# Reading a Minibinder Interface on a YbjN Domain-Containing Protein

The target is a YbjN domain-containing protein from Gammaproteobacteria.

Target sequence: MQPNTPSDSPSPLEQYIEQLRAMEIDIEAMDAQAARIRQDHLEFVLVVATDEPAFFQLMLPGVWQAADAANRLLLLETANDVMNTLKAAKLVVHNEAVHVSVEQFVEGPDQGVALIPGLLELLKSAVAEFQERLGMGEAPRVH

The binder is a 63-residue minibinder, and its sequence is the first template.

Starting binder sequence: HPTELDRLLAELEPIDRSFIEWLALRQGVDPARFDDDDPRHQRVLRFLRNVVEEWVLPQAARR

Predicted starting complex, target first:
Amino acid sequence: MQPNTPSDSPSPLEQYIEQLRAMEIDIEAMDAQAARIRQDHLEFVLVVATDEPAFFQLMLPGVWQAADAANRLLLLETANDVMNTLKAAKLVVHNEAVHVSVEQFVEGPDQGVALIPGLLELLKSAVAEFQERLGMGEAPRVH
Amino acid sequence: HPTELDRLLAELEPIDRSFIEWLALRQGVDPARFDDDDPRHQRVLRFLRNVVEEWVLPQAARR
Repeated sequence: MQPNTPSDSPSPLEQYIEQLRAMEIDIEAMDAQAARIRQDHLEFVLVVATDEPAFFQLMLPGVWQAADAANRLLLLETANDVMNTLKAAKLVVHNEAVHVSVEQFVEGPDQGVALIPGLLELLKSAVAEFQERLGMGEAPRVH
Repeated sequence: HPTELDRLLAELEPIDRSFIEWLALRQGVDPARFDDDDPRHQRVLRFLRNVVEEWVLPQAARR
């Protein structure tokens, strides 16, 4: 293997991918700054911008789609209730959808990698809590 | 006059459009103020296209 050159140095995201794969997490690059993680039939997005190596975003997008704008207040209240119950998780109601994320400043990729397994579990819990609470109120999600 | 970002978003279902718009905001680009001639906006657009191709479209096909 050749010694690295400036152009061959691993990007911040590549360092995450390498280490997470060593932990047997299913992760694949989608871009120089984004990767997908597959776990428990869910697909997460990990973003580590090249110009912000000390920050990562872990997202589970599109956990709910509003049928119409009339349900926006219910979604906002439900998201707020979940965030009041769980640490660190962020739920965003954006237009017609709900997205769940967590983002963290870190000293570097090693610290970020150490956090991600627990944060994956946190995001799954946030989605489950959101869906449970929404199903107990008016049930806008219908098949 | 639709921007290049507007054209990308127009092909997406509402839930996916919401995600890509939110992701743009997280990258520091307001979709409503996207400027085709701004090199930073163009770099973000390239990133968004890759996410659409590699994450969004495969997910949508499975629905």

All structures and binding calls below are computed; none comes from an experiment.

## Helix 2 on Pro61, helix 3 beside Asp31

Relative to the template, would F19I/W22T/F47N be expected to raise or lower binding? In binder helix 2, Phe19 packs on the target's Pro61, and Trp22 covers Met59, Val92, His99 and Ser101. In helix 3, Phe47 packs on the target's Asp31, Gln33, Ala34 and Val47.

Result: Lower it, most likely, and by a large margin in the predictions. The template stays. The model places none of the three new side chains with confidence, so their contacts can't be read. One plausible factor is that a small threonine gives up most of tryptophan's aromatic surface.

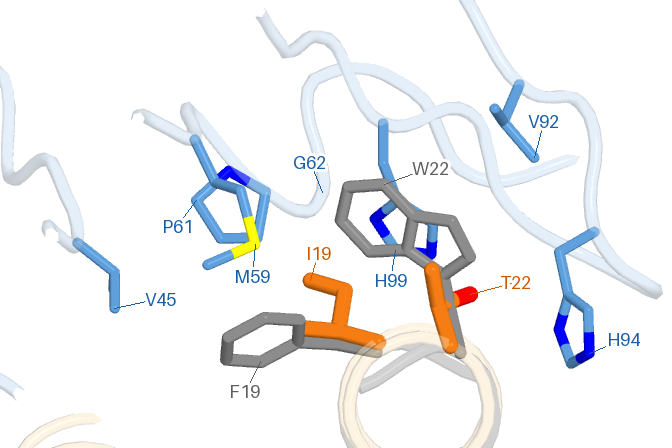
Close-up of W22T and F19I laid onto the earlier design's pose, with the old side chains gray, the new ones orange and target residues including Met59, Pro61, Val92 and His99 blue. Throughout, dashed lines are the polar contacts of just the one model drawn; the discussion ignores those that don't recur across predictions.

True or false: F19L/Q59E would boost the binder's predicted affinity. Phe19 sits on the target's Pro61, while Gln59, further along helix 3, packs on the target's Glu43.

Result: False; predicted affinity drops sharply, and the template is kept. Leu19 still reaches Pro61, but Glu59 now sits near Glu43. Two negative charges facing each other probably hurt, though the two substitutions can't be separated here.

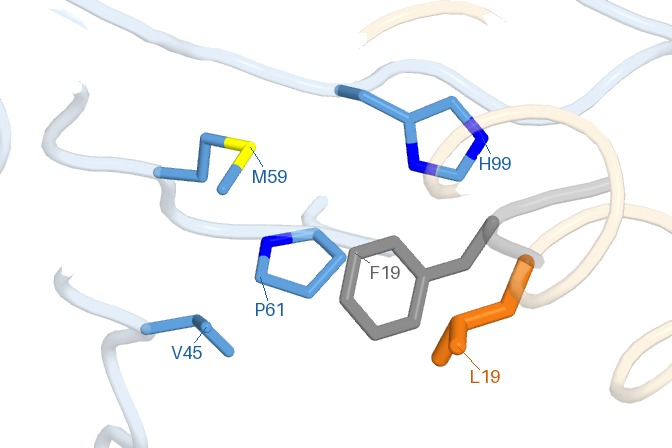
Close-up of F19L, with the target's Val45, Met59, Pro61 and His99.

Does L23A/F47S bring about stronger predicted binding than the template? Leu23 in helix 2 packs on the target's Met59, and Phe47 in helix 3 lies across Asp31, Gln33, Ala34 and Val47.

Result: No, binding is predicted to weaken, so the template is unchanged. Ala23 has no steady contact with the target, and Ser47 keeps only a hydrogen bond to Asp31. Both changes shrink a hydrophobic side chain, and the lost surface is a likely cause.

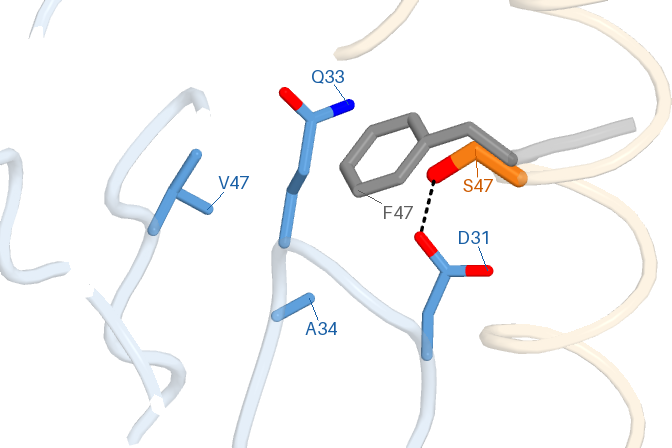
Close-up of F47S, with the target's Asp31, Gln33, Ala34 and Val47.

Explain whether the F19L/F47Y mutant gains or loses predicted affinity. It alters both phenylalanines again: the one on the target's Pro61, and the one over Asp31, Gln33, Ala34 and Val47.

Result: It loses affinity, by a wide predicted margin, and the template stands. Neither new side chain is placed confidently. Tyrosine is phenylalanine plus a polar hydroxyl, which may be unwelcome beside the target's Ala34 and Val47, but leucine changes at the same time.

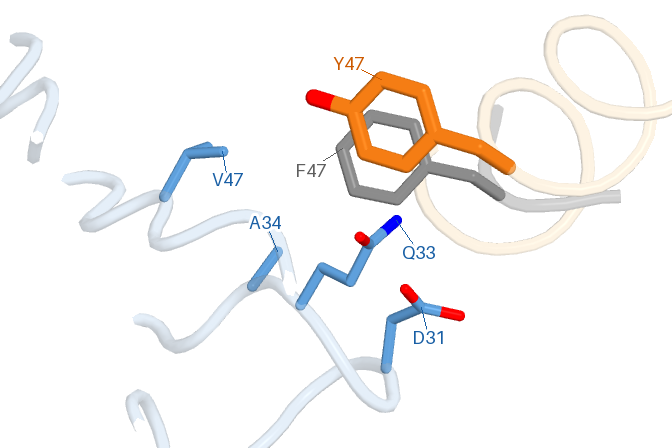
Close-up of F47Y, with the target's Asp31, Gln33, Ala34 and Val47.

Would F19Y/V51A be expected to raise or lower binding? Phe19 packs on the target's Pro61. Val51, in helix 3, makes only slight contact with the target's Ala34.

Result: Lower it, most likely, with a large predicted loss; the template remains. The pose is again too uncertain to show what Tyr19 or Ala51 touches. A polar hydroxyl added near Pro61 is a possible culprit, but the mutant doesn't isolate it.

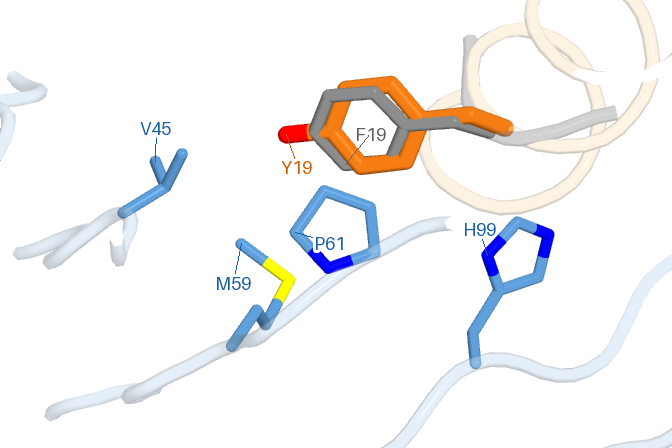
Close-up of F19Y, with the target's Val45, Met59, Pro61 and His99.

True or false: I15R/F19Y/R26Q would boost predicted affinity. All three positions are in helix 2. Ile15 packs on the target's Gly62 and Gln65, Phe19 on Pro61, and Arg26 forms a salt bridge with Glu103 while sitting near the like-charged Lys90.

Result: False; predicted affinity falls a long way, and the template is not replaced. No confident contacts can be listed for the new residues. Glutamine is neutral, so it can't keep the charge pairing with Glu103, which may be part of the loss.

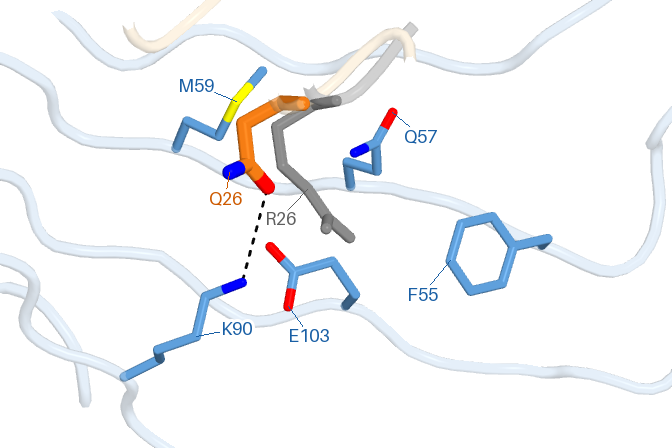
Close-up of R26Q, with target residues including Gln57, Met59, Lys90 and Glu103.

Does F19M/F47S bring about stronger predicted binding than the template? Phe19 holds the target's Pro61, and Phe47 holds Asp31, Gln33, Ala34 and Val47.

Result: No, binding is predicted to weaken greatly, and the template carries on. Met19 still packs on Pro61, while Ser47 is left with a hydrogen bond to Asp31. Nearby, Asn50 loses its own hydrogen bond to Asp31, and Glu54 no longer packs on Met30. Small, polar serine probably can't replace phenylalanine's hydrophobic cover.

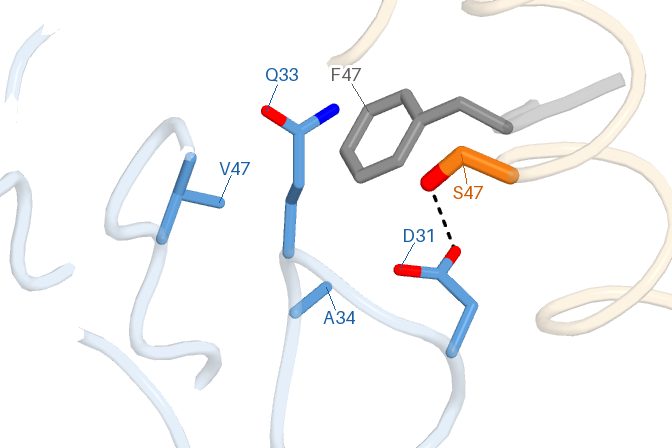
Close-up of F47S, with the target's Asp31, Gln33, Ala34 and Val47.

Explain whether the P14N/F19W/F47R mutant gains or loses predicted affinity. Pro14, early in helix 2, lightly touches the target's Gln65 and Glu96. Phe19 packs on Pro61, and Phe47 on Asp31, Gln33, Ala34 and Val47.

Result: It loses affinity, and the predicted drop is large; the template stays. The model gives no trustworthy position for any of the three. Arginine's charge is a likely mismatch for the hydrophobic Ala34 and Val47, even with Asp31 close by.

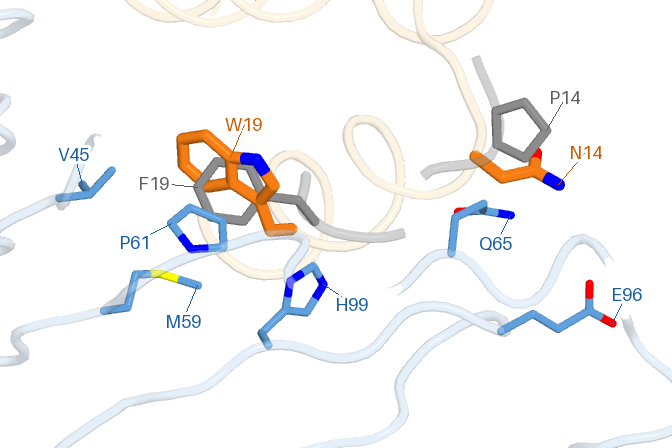
Close-up of F19W and P14N, with target residues including Met59, Pro61, Gln65 and Glu96.

## The His94 edge and the Met30–Glu43 strands

Relative to the template, would E21L/W22T be expected to raise or lower binding? Glu21 in helix 2 packs on the target's His94 and hydrogen-bonds to Asn95. Its neighbour Trp22 covers Met59, Val92, His99 and Ser101.

Result: Lower it, most likely, and steeply according to the predictions. The template is retained. The new contacts are unresolved, but a leucine side chain can't hydrogen-bond to Asn95, and threonine offers far less surface than tryptophan. Either or both could matter.

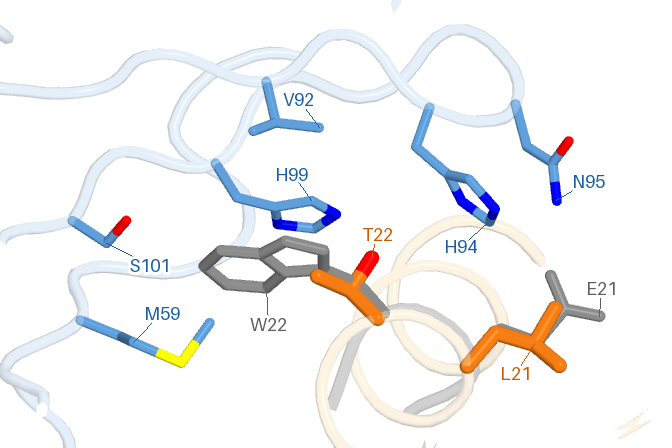
Close-up of W22T and E21L, with the target's Met59, Val92, His94, Asn95, His99 and Ser101.

True or false: N50D/W55F would boost predicted affinity. Both positions are in helix 3. Asn50 packs on the target's Asp31 and hydrogen-bonds to it, while Trp55 packs on Met30, Glu43, Val45 and Pro61.

Result: True, predicted affinity goes up, and this mutant becomes the new template. Phe55 keeps all of Trp55's contacts and adds the target's Arg36. Asp50 still packs on Asp31, but as a like charge, which would not normally help. The contacts don't clearly explain the gain, and the pair can't be split.

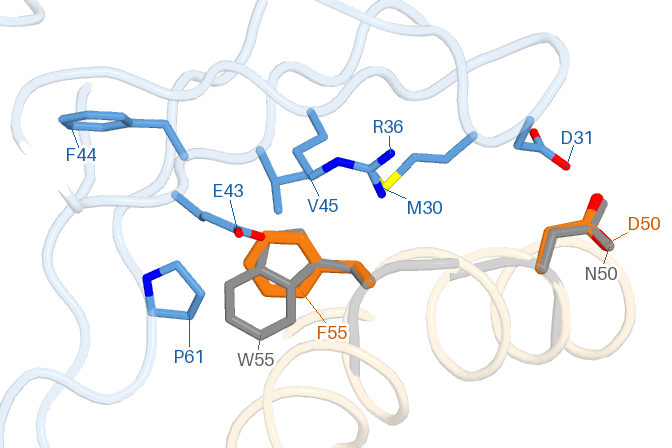
Close-up of W55F and N50D, with target residues including Met30, Asp31, Arg36, Glu43 and Pro61.

Does I15S/W22T, built on that new template, bring about stronger predicted binding? Ile15 packs on the target's Gly62 and Gln65, and Trp22 on Met59, Val92, His99 and Ser101.

Result: No, binding is predicted to weaken, so the N50D/W55F template stays. Ser15 packs on Gln65 and hydrogen-bonds to it through its backbone, but Thr22 only grazes Met59, His94 and His99. Arg26 picks up contacts with Met59 and Ser101. These new contacts apparently don't make up for the lost hydrophobic surface.

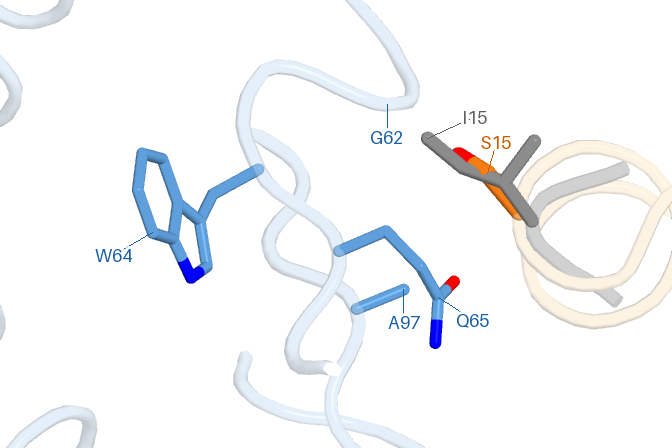
Close-up of I15S, with the target's Gly62, Trp64, Gln65 and Ala97.

## Helix 3 against Glu43, and the residues facing away

Explain whether the V51I/Q59R mutant gains or loses predicted affinity. In the template, Val51 lightly touches the target's Ala34, and Gln59 has only marginal contact with Glu43.

Result: It gains affinity in the predictions and becomes the template. Ile51 now packs on the target's Met30, and Arg59 packs on Glu43 and forms a salt bridge with it. Opposite charges at position 59 are a sensible reason, though the larger Ile51 may contribute too.

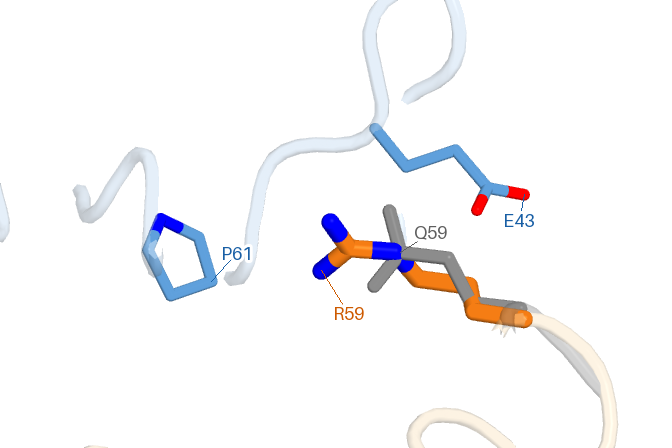
Close-up of Q59R, with the target's Glu43 and Pro61.

Would A10D/V44L/R49E be expected to raise or lower binding? Ala10 is in helix 1, Val44 and Arg49 in helix 3, and none has a steady contact with the target.

Result: Raise it, most likely; the predictions improve, and this mutant is the new template. The three new residues don't touch the target either. The one contact gained is a hydrogen bond from Arg26's backbone to the target's Gln57. That is too little to explain the improvement or to credit any one substitution.

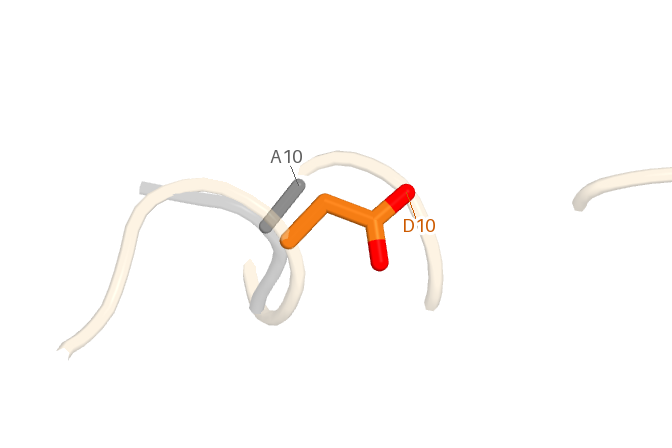
Close-up of A10D, where no target residue is close enough to be drawn.

## Helix 2 and helix 3 revisited

True or false: I15A/Q27F would boost predicted affinity. Ile15 packs on the target's Gly62 and Gln65, and Gln27, also in helix 2, hydrogen-bonds to Gln57.

Result: False; predicted affinity goes down, and the template holds. Ala15 keeps Gln65 but loses Gly62. Phe27 gives up the hydrogen bond and packs on the target's Val47 instead. Arg59 also loses its salt bridge with Glu43. Alanine's smaller size probably costs some packing, but the share due to each substitution is unknown.

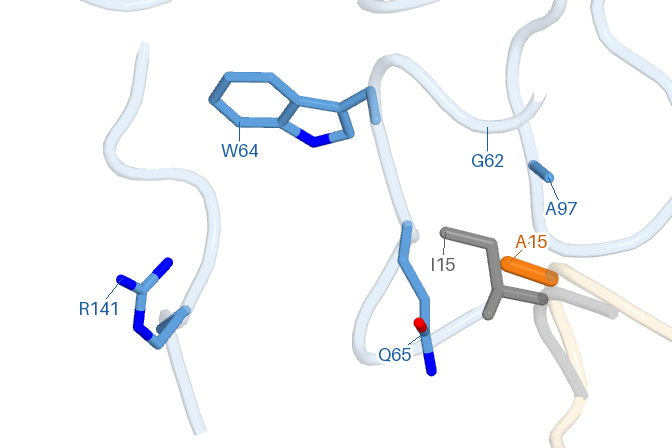
Close-up of I15A, with target residues including Gly62, Trp64, Gln65 and Ala97.

Does F19Y/F55Y bring about stronger predicted binding than the template? Phe19 packs on the target's Pro61, and Phe55 on Met30, Arg36, Glu43, Val45 and Pro61.

Result: No, binding is predicted to weaken severely, and the template is unchanged. Yet both tyrosines keep the old packing, and Tyr55 even adds a hydrogen bond to the backbone of Glu43. The contacts don't explain this loss.

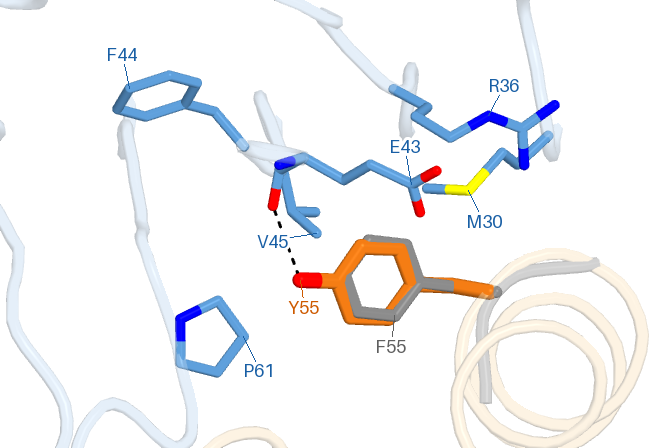
Close-up of F55Y, with target residues including Met30, Arg36, Glu43, Val45 and Pro61.

Explain whether the L25N/E54I/F55A mutant gains or loses predicted affinity. Leu25 in helix 2 just reaches the target's His94. Glu54 in helix 3 packs on Met30, with a backbone hydrogen bond to Arg36, and Phe55 packs on Met30, Arg36, Glu43, Val45 and Pro61.

Result: It loses affinity, with a large predicted drop, so the template stays. Ile54 packs on Met30 and Ala34, but Asn25 and Ala55 have no steady contact, and Arg59 loses Glu43. Removing the ring at position 55 is a likely contributor, since alanine is too small to span the same residues.

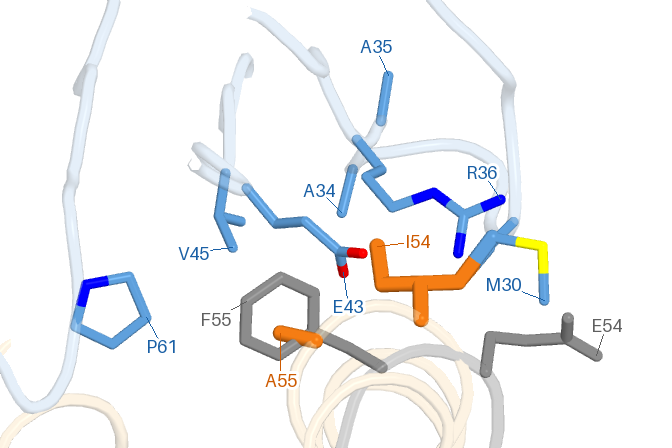
Close-up of F55A and E54I, with target residues including Met30, Ala34, Arg36, Glu43 and Pro61.

Relative to the template, would F47W/E54Q be expected to raise or lower binding? Phe47 packs on the target's Asp31, Gln33, Ala34 and Val47. Glu54 packs on Met30 and bonds to Arg36 through its backbone.

Result: Lower it, most likely, and substantially in the predictions; the template remains. Gln54 keeps its predecessor's contacts. Trp47 packs on Asp31 and Val47 and hydrogen-bonds to Asp31, but loses Gln33 and Ala34. Tryptophan's extra bulk may fit poorly here.

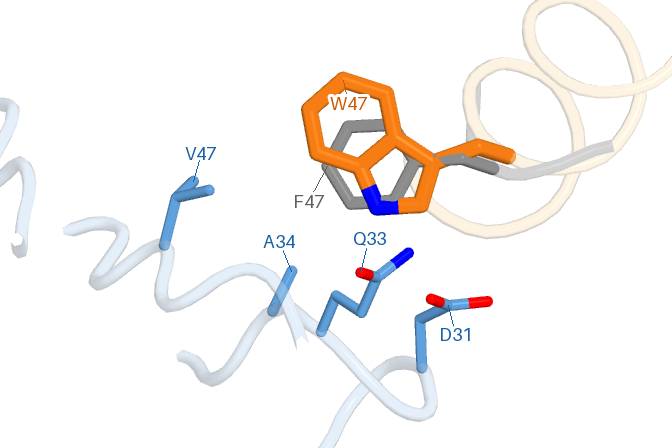
Close-up of F47W, with the target's Asp31, Gln33, Ala34 and Val47.

True or false: E4R/E11G/R40D would boost predicted affinity. Glu4 and Glu11 are in helix 1 and Arg40 is in helix 3, all without steady target contact.

Result: False; predicted affinity stays about level, and the template is kept. The replacements don't touch the target either, which fits the flat outcome.

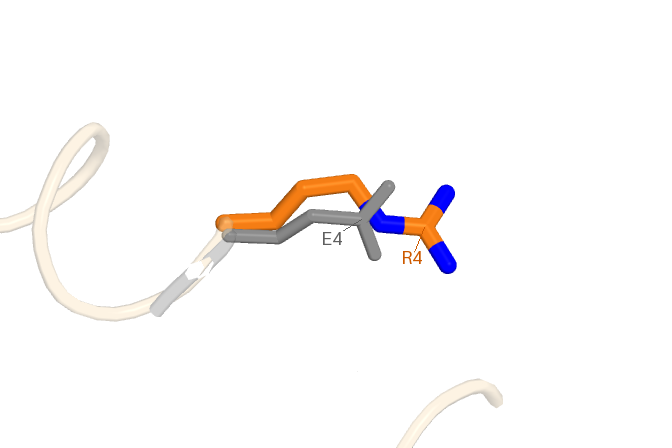
Close-up of E4R, where no target residue is close enough to be drawn.

## The best design

The best design is therefore the A10D/V44L/R49E mutant, which also carries N50D/W55F and V51I/Q59R. It is predicted to bind far better than the starting binder.

Final binder sequence: HPTELDRLLDELEPIDRSFIEWLALRQGVDPARFDDDDPRHQRLLRFLEDIVEEFVLPRAARR

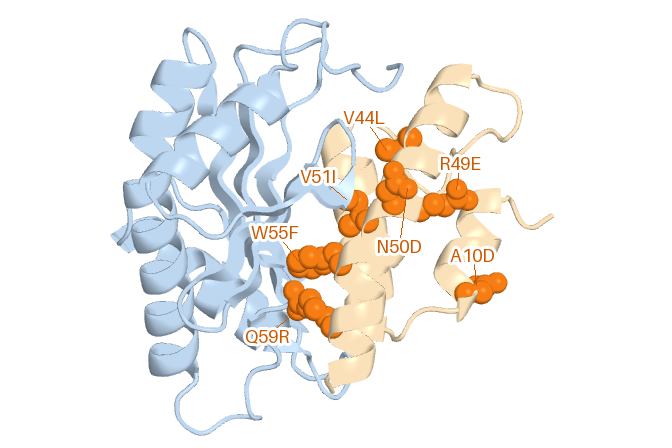
The whole final complex, with the target pale blue, the binder pale orange and the side chains that differ from the start shown as orange spheres.

## What this target wants from a binder

The predictions favor a hydrophobic core on helix 2: Ile15 on the target's Gly62 and Gln65, Phe19 on Pro61, and Trp22 across Met59, Val92, His99 and Ser101. Every replacement tried at these positions comes out worse, including leucine, methionine, tyrosine and tryptophan at 19. Each arrives with other substitutions, so the case for keeping these residues is consistent but not isolated.

On helix 3, phenylalanine is favored at position 47, where asparagine, serine, tyrosine, arginine and tryptophan all appear in losing mutants. Phenylalanine also serves well at 55, where the mutants carrying tyrosine or alanine fall far behind. Isoleucine at 51 belongs to the best design, though its own effect is untested.

Charge matters at the edges. Near the target's Glu43, the predictions favor a positive side chain at position 59: arginine arrives with a gain, glutamate with a loss. Arg26, paired with Glu103, and Glu21, bonded to Asn95, look worth keeping, on the evidence of one combined mutant each. Asp50 beside the target's Asp31 is tolerated in the best design, but it is no reason to seek out like charges.

What to avoid, then, is shrinking the hydrophobic contacts, putting polar or charged groups in their place, or setting a negative charge against Glu43. Positions facing away from the target are freer to vary, but their effects are harder to read from contacts: one such set accompanies a gain, another changes almost nothing.